# Interface mutations in a nanobody designed against an antitoxin

The target is the antitoxin Xre/MbcA/ParS-like toxin-binding domain-containing protein.

Target sequence: MSMQDMYLSAFKQEHWDTFVELFDEWYATLPTEWKEEARLRGIPEDIGRVLLCEMKDSALKWIEKKVPALGDQSPASYLETEEGTNALRAAILRMPR

Starting nanobody, numbered sequentially along the chain: EVQLVESGGRLVRTGGSLRLSCAASGFTVSTAGMGWFRQAPGKEREVVAAIFWGSGITWHADFVKGRFTISRDNAKNTVYLQMNSLKPEDTAVYYCAAIARVDYDTDDFKKYWGQGTQVTVSS

In silico complex, binder last:
């Protein structure tokens, strides 16, 4: 079972949706330039909302980096498939804060 | 069980300084996303500043950048907003807010609000 498969098996849409909504007020005040860059890079809007709020523009660099919690794969590699995208959502929820 | 208690709001003159405090109980501020919001009469509530999680990455709205600073004291489980160079436009009720994990097993998070503290800046 890959790291992506493990995260995918833990993914629950309702927990993700509830989590994303918590950032609505903060996201509304972020620079338009950050939101546009995330969109141009193909980052799904809901994922972009969480990452930009938590990491500012560093999210745009993080998406390309190999991440130990993702099995030393990049978030961008997870985004190549729909299943990988949901695995990334689950990983974001589960990462230590 | 979770409580956020703001304090420090008062009347000050333009150009003055204030420090607001938000004492948290029922969760640990260093594992939460903490923030300050404000609402002026007749206006929608707006975010002022935030400090996120254990890393302590901070964010400040453009309209307060360089004047207000969010910080926290993990030993006191308290978040602060240092407000300098105050203007009449800063008059508002200031609210502390938190995003905190409420169920580790299900990865549930919830947002909590304090009752607010009034800041009034006179000319």
């Amino acid at each position: 079972m890959s790291m992506q498969d493990m995260y995918l098996s833990a993914f629950k849409q309702e927990h993700w949706d509830t989590f994303v909504e918590l950032f609505d007020e903060w996201y509304a005040t972020l620079p338009t330039e950050w939101k546009e860059e995330a969109r141009l890079r193909g980052i799904p809007e809901d994922i972009g909302r969480v990452l930009l709020c938590e990491m500012k523009d560093s999210a745009l660099k993080w998406i390309e980096k190999k991440v130990p919690a993702l099995g030393d794969q990049s978030p961008a590699s997870y985004l190549e498939t729909e299943e990988g995208t949901n695995a990334l959502r689950a990983a974001i929820l589960r990462m230590p804060r | 069980e979770v409580q956020l208690v703001e304090s420090g709001g008062r009347l000050v003159r333009t150009g003055g300084s204030l420090r607001l405090s938000c004492a948290a109980s029922g969760f640990t501020v260093s594992t939460a996303g903490m923030g300050w919001f404000r609402q002026a009469p007749g206006k929608e509530r707006e975010v002022v500043a935030a400090i996120f999680w254990g890393s302590g990455i901070t964010w400040h709205a453009d309209f307060v950048k360089g004047r207000f600073t969010i910080s926290r004291d993990n030993a006191k489980n308290t978040v602060y907003l240092q407000m300098n160079s105050l203007k009449p436009e800063d008059t508002a009720v200031y609210y502390c807010a938190a995003i905190a994990r409420v169920d580790y097993d299900t990865d549930d998070f919830k947002k909590y609000w304090g009752q607010g503290t009034q800041v009034t800046v006179s000319s």

All structures and effects on binding described here come from computation, not from experiment.

## The loops facing the target's C-terminus

The first variant combines D107Y and D108R in the binder's CDR3, and its predicted affinity is higher than that of the starting design. Asp107 rests against target Arg94, whereas the larger Tyr107 also reaches Leu93. Arg108 keeps the hydrogen bond that Asp108 makes to target His15 and also lies against that residue. Either added contact could contribute. Both mutations enter the parent, the running best against which each new variant is compared.

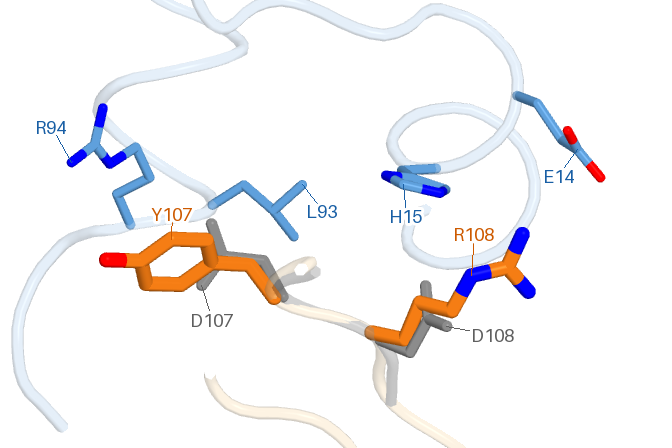
D107Y and D108R near target Glu14, His15, Leu93 and Arg94, with old side chains in gray, new ones in orange and target residues in blue. Here and below, any dashes link polar atoms that lie close in one sampled model; the text counts only contacts that most of the models share.

F109W leaves predicted affinity about the same. Binder Phe109 sits against target Phe19, Leu93 and Arg97. Tryptophan keeps the Phe19 and Arg97 contacts and trades packing against Leu93 for a hydrogen bond to its backbone. The site appears to accept either aromatic ring, and the parent keeps phenylalanine.

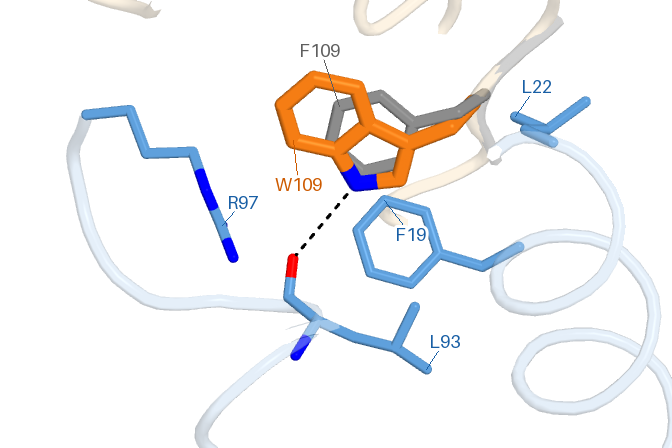
F109W with target Phe19, Leu22, Leu93 and Arg97.

Together, W53D and F109A are expected to hurt binding greatly. In the parent, Trp53 of CDR2 lies against target Phe23, Glu54 and Arg97 and hydrogen-bonds to Glu54, while binder Phe109 covers target Phe19, Leu93 and Arg97. The variant cannot be placed reliably on the target. Removing both large rings probably costs much buried surface, and aspartate may also be repelled by Glu54.

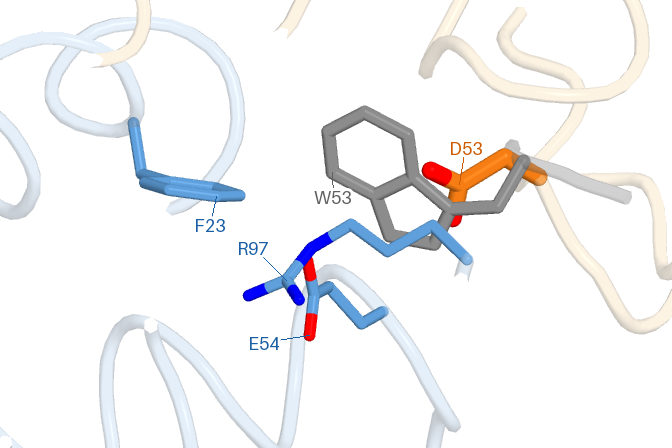
W53D with target Phe23, Glu54 and Arg97.

## Around target Trp26 and Glu54

The variant carrying G33T in CDR1 and A50V in CDR2 comes out behind in the prediction. Thr33 reaches target Trp26, where glycine makes no stable contact, and Val50 adds target Lys56 to alanine's contact with Trp26. However, binder Val47 and Phe52 both lose Trp26, and Val47 also loses target Glu25. The added bulk may displace packing that already suits this surface.

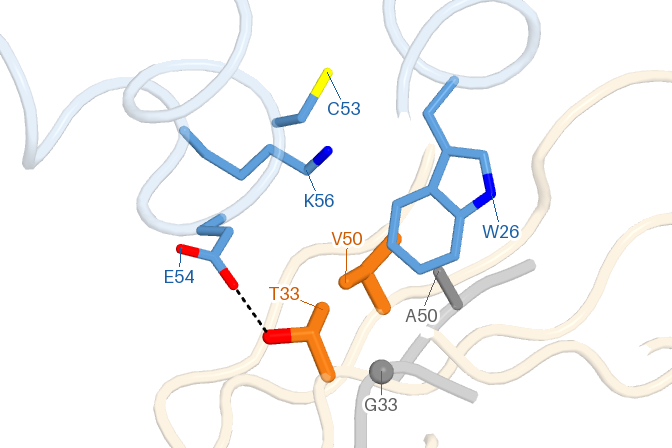
A50V and G33T with target Trp26, Cys53, Glu54 and Lys56.

With W53S and R108D, predicted affinity is far lower. Serine is too small to span target Phe23, Glu54 and Arg97 as binder Trp53 does, and the reversion at 108 removes the arginine lying against target His15. No dependable binding geometry emerges, so these explanations rest on the parent's contacts alone.

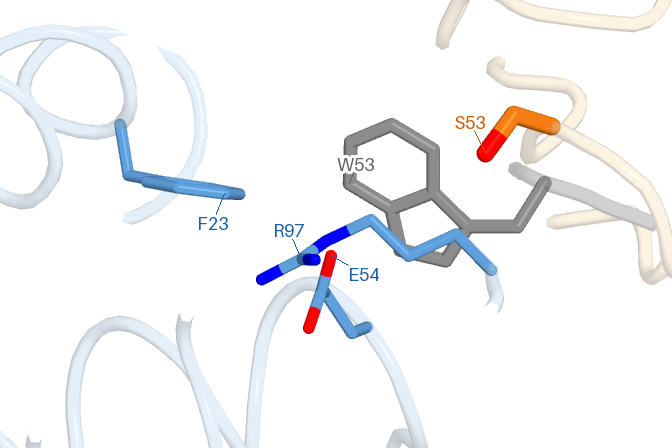
W53S with target Phe23, Glu54 and Arg97.

Pairing W53N with K111F also puts the variant far behind in the prediction. Binder Lys111 packs against target Leu22, hydrogen-bonds to its backbone and forms a salt bridge with Glu25. Phenylalanine can supply neither polar interaction, and asparagine lacks the broad ring of binder Trp53. The modelled complex is too uncertain to show new contacts, and either mutation could be responsible.

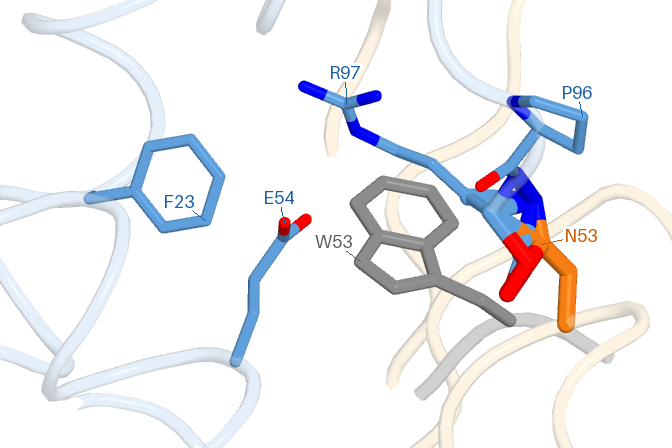
W53N with target Phe23, Glu54, Pro96 and Arg97.

## Along target Leu93 to Arg97

R101Y with Y107F is expected to hurt binding. Binder Arg101 sits near the like charge of target Arg97; tyrosine removes that pairing but only grazes target Leu93 and Met95. Phe107 keeps tyrosine's contact with target Arg94 and loses Leu93, while binder Val47 loses target Glu25. Any relief of charge repulsion is apparently outweighed.

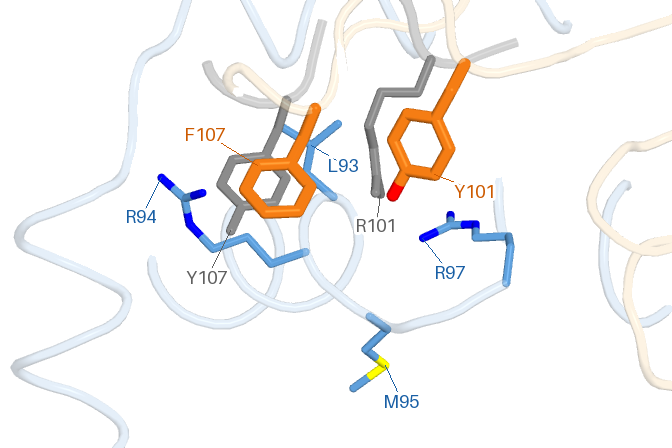
R101Y and Y107F with target Leu93, Arg94, Met95 and Arg97.

When Y107F is combined with M34L instead, the variant comes out about level in the prediction and is not retained. Binder residue 34 hardly reaches target Trp26 as either methionine or leucine. Phe107 again loses target Leu93, and binder Val47, Gly54 and Ile57 lose contacts with target Glu25, Arg97 and Lys56, respectively. These losses do not explain the neutral result. The comparison points toward R101Y as the liability in the preceding variant, without isolating it.

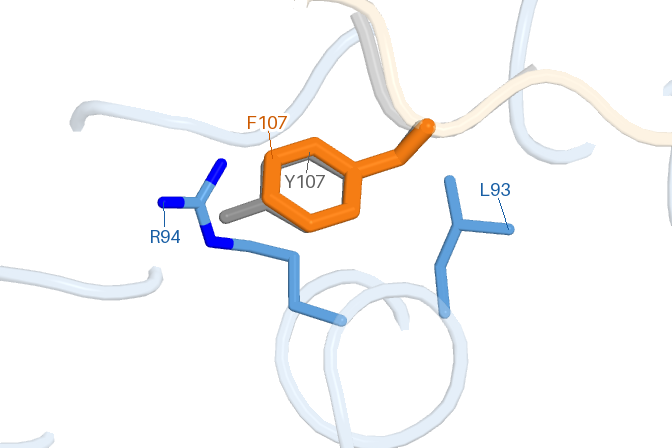
Y107F with target Leu93 and Arg94.

Predicted affinity is higher for T58Y together with Y107D. The restored Asp107 packs against target Leu93 and Arg94, as tyrosine does, and adds a salt bridge to Arg94. Binder residue 58 hydrogen-bonds to target Lys56 through its own backbone both before and after mutation. The charge pairing is a plausible source of the gain, although a contribution from Tyr58 cannot be excluded. The new parent carries Tyr58, Asp107 and Arg108.

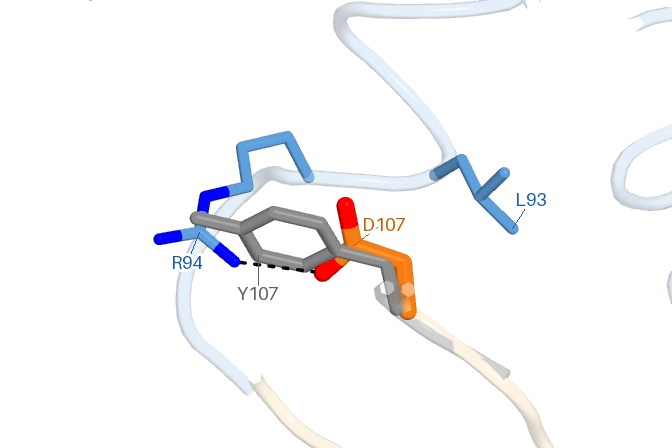
Y107D with target Leu93 and Arg94.

## The target helices bearing Glu25 and Glu54

A97L and K111I, both in CDR3, come out behind in the prediction. Leu97 packs against target Trp26, which alanine only brushes. Ile111 preserves lysine's contact with target Leu22 but loses the hydrogen bond to its backbone and the salt bridge to Glu25. Extra hydrophobic contact seems a poor exchange for the polar interactions of the lysine.

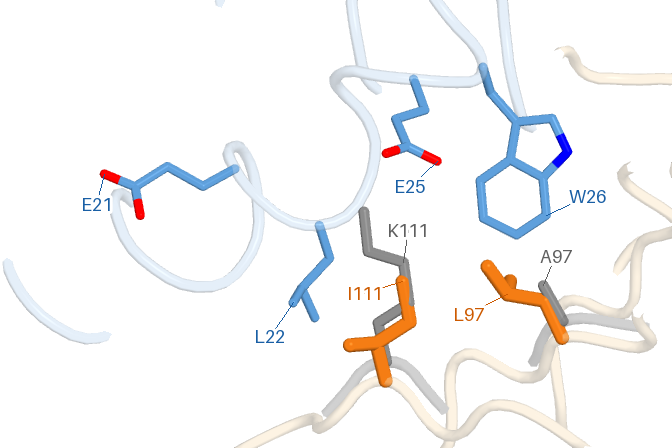
K111I and A97L with target Glu21, Leu22, Glu25 and Trp26.

The CDR2 mutations F52M and I57N are together expected to help binding. Met52 keeps phenylalanine's contacts with target Trp26, Cys53 and Glu54, though not Phe23 in this model. Asn57 replaces isoleucine's packing against target Met55 with a hydrogen bond to the backbone of Glu54. A flexible hydrophobic chain and a polar partner for the backbone may fit this end of the helix better. Both mutations pass into the parent.

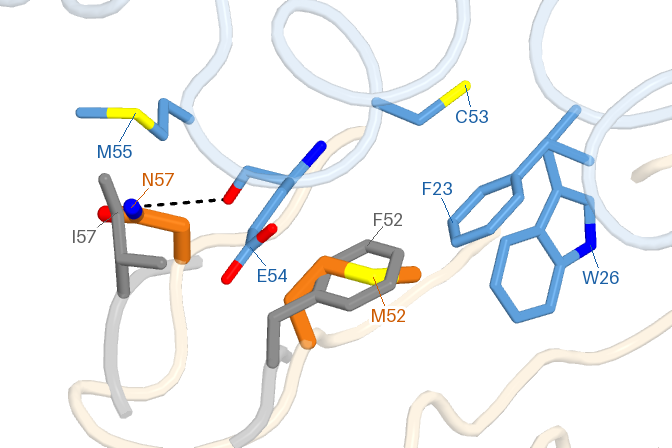
F52M and I57N with target Phe23, Trp26, Cys53, Glu54 and Met55.

## The patches at target His15 and Leu30

For R108S with K110V, predicted affinity is lower. Binder Arg108 lies against target His15, which the short serine scarcely reaches. Binder residue 110 has only marginal contact with target Leu22 as either lysine or valine. The weakened His15 contact is the more visible explanation, but both mutations also remove positive charge from CDR3.

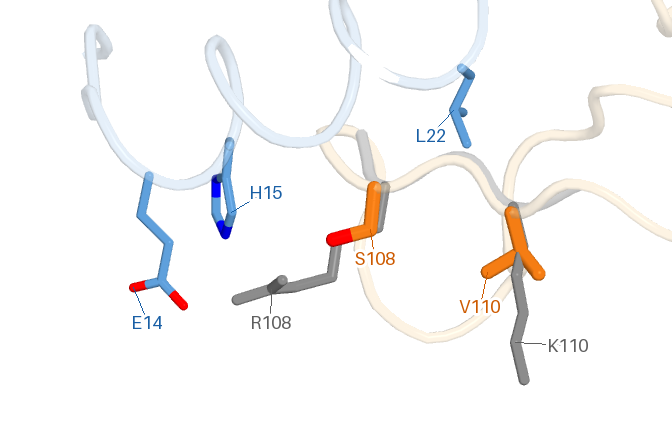
R108S and K110V with target Glu14, His15 and Leu22.

The combination of W59L and R108H comes out behind in the prediction. Binder Trp59 spans target Trp26, Leu30, Cys53 and Lys56, whereas leucine holds only Leu30 and Lys56. His108, like serine, gives up most of arginine's contact with target His15. Both replacements appear too short for their sites, and their effects cannot be separated.

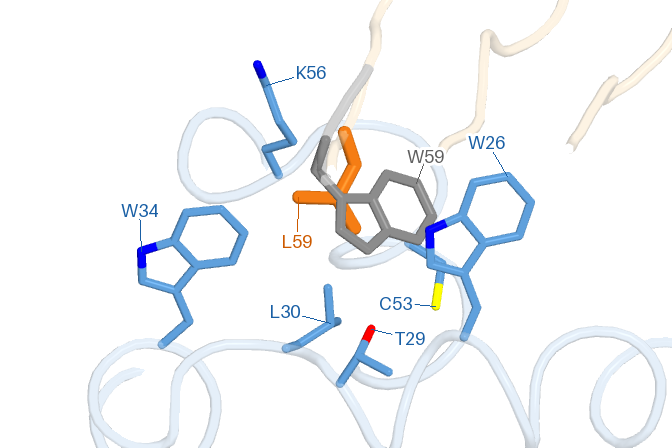
W59L with target Trp26, Thr29, Leu30, Trp34, Cys53 and Lys56.

T106S on its own is expected to help binding. Binder Thr106 only skims target His15, and serine has no persistent target contact. The difference appears next door, where binder Asp107 now packs against His15 and hydrogen-bonds to it. Removing threonine's methyl group may let the loop settle so that the neighbor is better placed. Ser106 is carried forward.

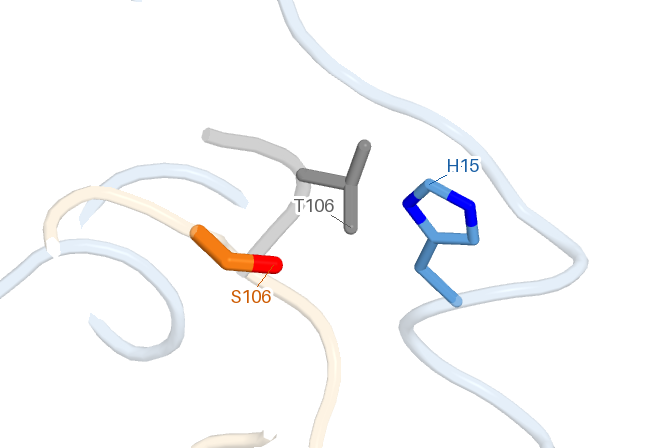
T106S with target His15.

## The hydrophobic face and its borders

W53H with F109L gives a far lower predicted affinity. His53 touches target Glu54 and makes hydrogen bonds to the backbones of Glu54 and Arg97, but lacks tryptophan's packing against Phe23 and Arg97. Leu109 retains phenylalanine's contacts with target Phe19 and Leu93. Elsewhere, binder Met52 gains contact with Glu54, while binder Phe37, Asn57 and Trp59 lose their interactions with target Trp26, Glu54 and Cys53, respectively. The smaller side chains seem to unsettle the wider interface.

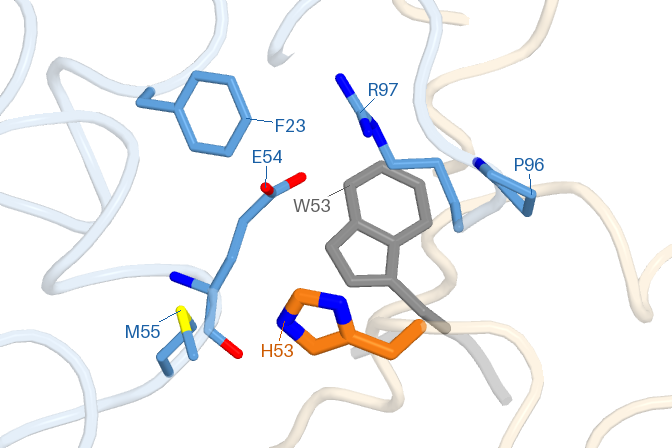
W53H with target Phe23, Glu54, Met55, Pro96 and Arg97.

I99E and K110I are expected to hurt binding severely. Binder Ile99 nestles among target Leu22, Phe23 and Trp26, while binder Lys110 is barely within reach of Leu22. The variant yields no trustworthy model of the complex. A likely cause is the cost of burying a charged glutamate among nonpolar side chains, although K110I is not tested alone.

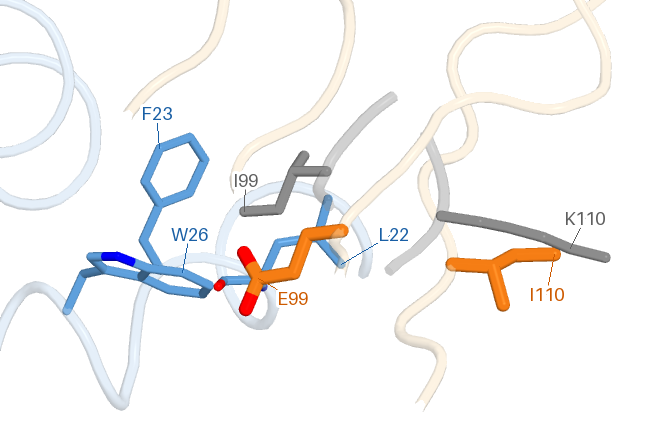
I99E and K110I with target Leu22, Phe23 and Trp26.

The variant with D107I and R108L falls far behind in the prediction. Ile107 still touches target His15 but cannot hydrogen-bond to it as aspartate does, and its other contact moves from target Leu93 to Arg94. Leu108 packs against His15, as arginine does. Nonpolar contact with this histidine thus appears insufficient, suggesting that the hydrogen bond or the loop's charges matter.

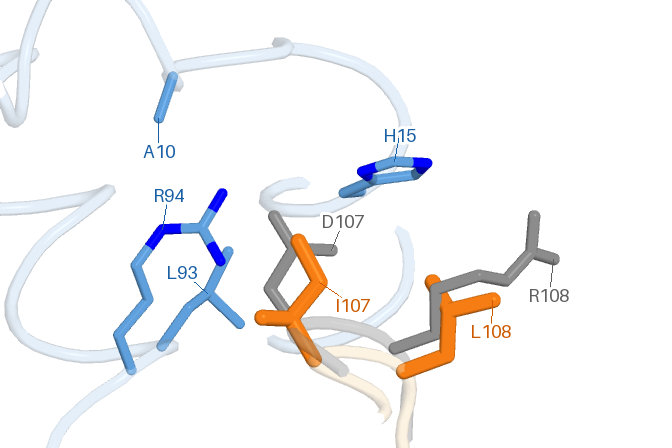
D107I and R108L with target Ala10, His15, Leu93 and Arg94.

Predicted affinity is also far lower with I99V and K110V. Valine, one carbon smaller than isoleucine, keeps target Leu22 and Trp26 but loses Phe23, and binder residue 110 remains marginal to Leu22. Binder Gly54 loses its backbone hydrogen bond to target Arg97, while binder Thr31, Met52 and Trp53 gain contacts with target Arg97, Glu54 and Phe19, respectively. An underfilled site at 99 may shift the whole fit, though K110V could share the responsibility.

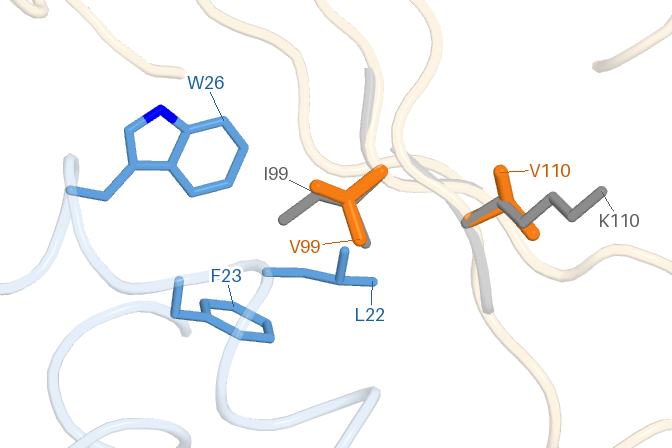
I99V and K110V with target Leu22, Phe23 and Trp26.

W59I combined with D107Y is expected to hurt binding greatly. Ile59 keeps only target Leu30, giving up tryptophan's packing against Trp26, Cys53 and Lys56 and its hydrogen bond to Thr29. Tyr107 rests on target Arg94 in place of aspartate's interactions with His15 and Leu93, and binder Arg101 loses a hydrogen bond to the Leu93 backbone. Tyr107 belongs to an earlier favorable variant, so the damage may stem from W59I, from the changed loop around 107, or from both.

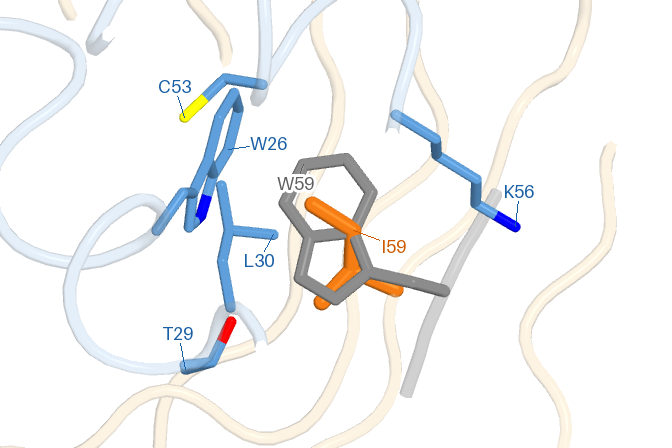
W59I with target Trp26, Thr29, Leu30, Cys53 and Lys56.

## The complete interface

The best design carries F52M, I57N, T58Y, T106S and D108R. Its predicted affinity is far higher than that of the starting nanobody, and its interface is modelled with confidence.

Final sequence: EVQLVESGGRLVRTGGSLRLSCAASGFTVSTAGMGWFRQAPGKEREVVAAIMWGSGNYWHADFVKGRFTISRDNAKNTVYLQMNSLKPEDTAVYYCAAIARVDYDSDRFKKYWGQGTQVTVSS

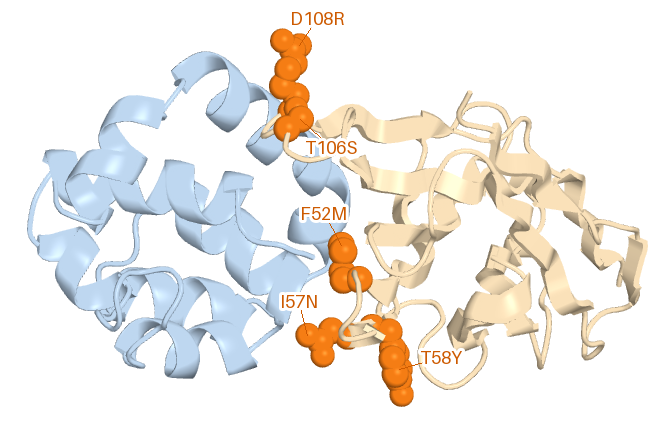
The final complex, with the target in pale blue, the binder in pale orange and side chains that differ from the start as orange spheres.

The predictions favor a binder that fully covers the hydrophobic face formed by target Phe19, Leu22, Phe23, Trp26 and Leu30. On the binder, this means tryptophans at 53 and 59, isoleucine at 99 and an aromatic ring at 109, where phenylalanine and tryptophan perform alike. Framework Phe37 and Val47, a small Ala50 and a flexible Met52 complete the packing around target Trp26.

Around that face, the predictions favor specific polar partners. Binder Lys111 and Arg45 pair with target Glu25, binder Asn57 bonds to the backbone of target Glu54, and the backbones of binder Gly54 and Tyr58 engage target Arg97 and Lys56. Binder Arg101 reaches the backbone of target Leu93 and Met95 despite the nearby positive charge. Target His15 is best served by binder Asp107 and Arg108, with a small serine at 106.

Most mutations are tested in pairs, so individual preferences remain inferences. Within that limit, the predictions argue against shrinking binder residues 53, 59 or 99, placing charge on the hydrophobic face, crowding target Trp26 from binder positions 33 and 50, and replacing the charged CDR3 contacts with nonpolar side chains.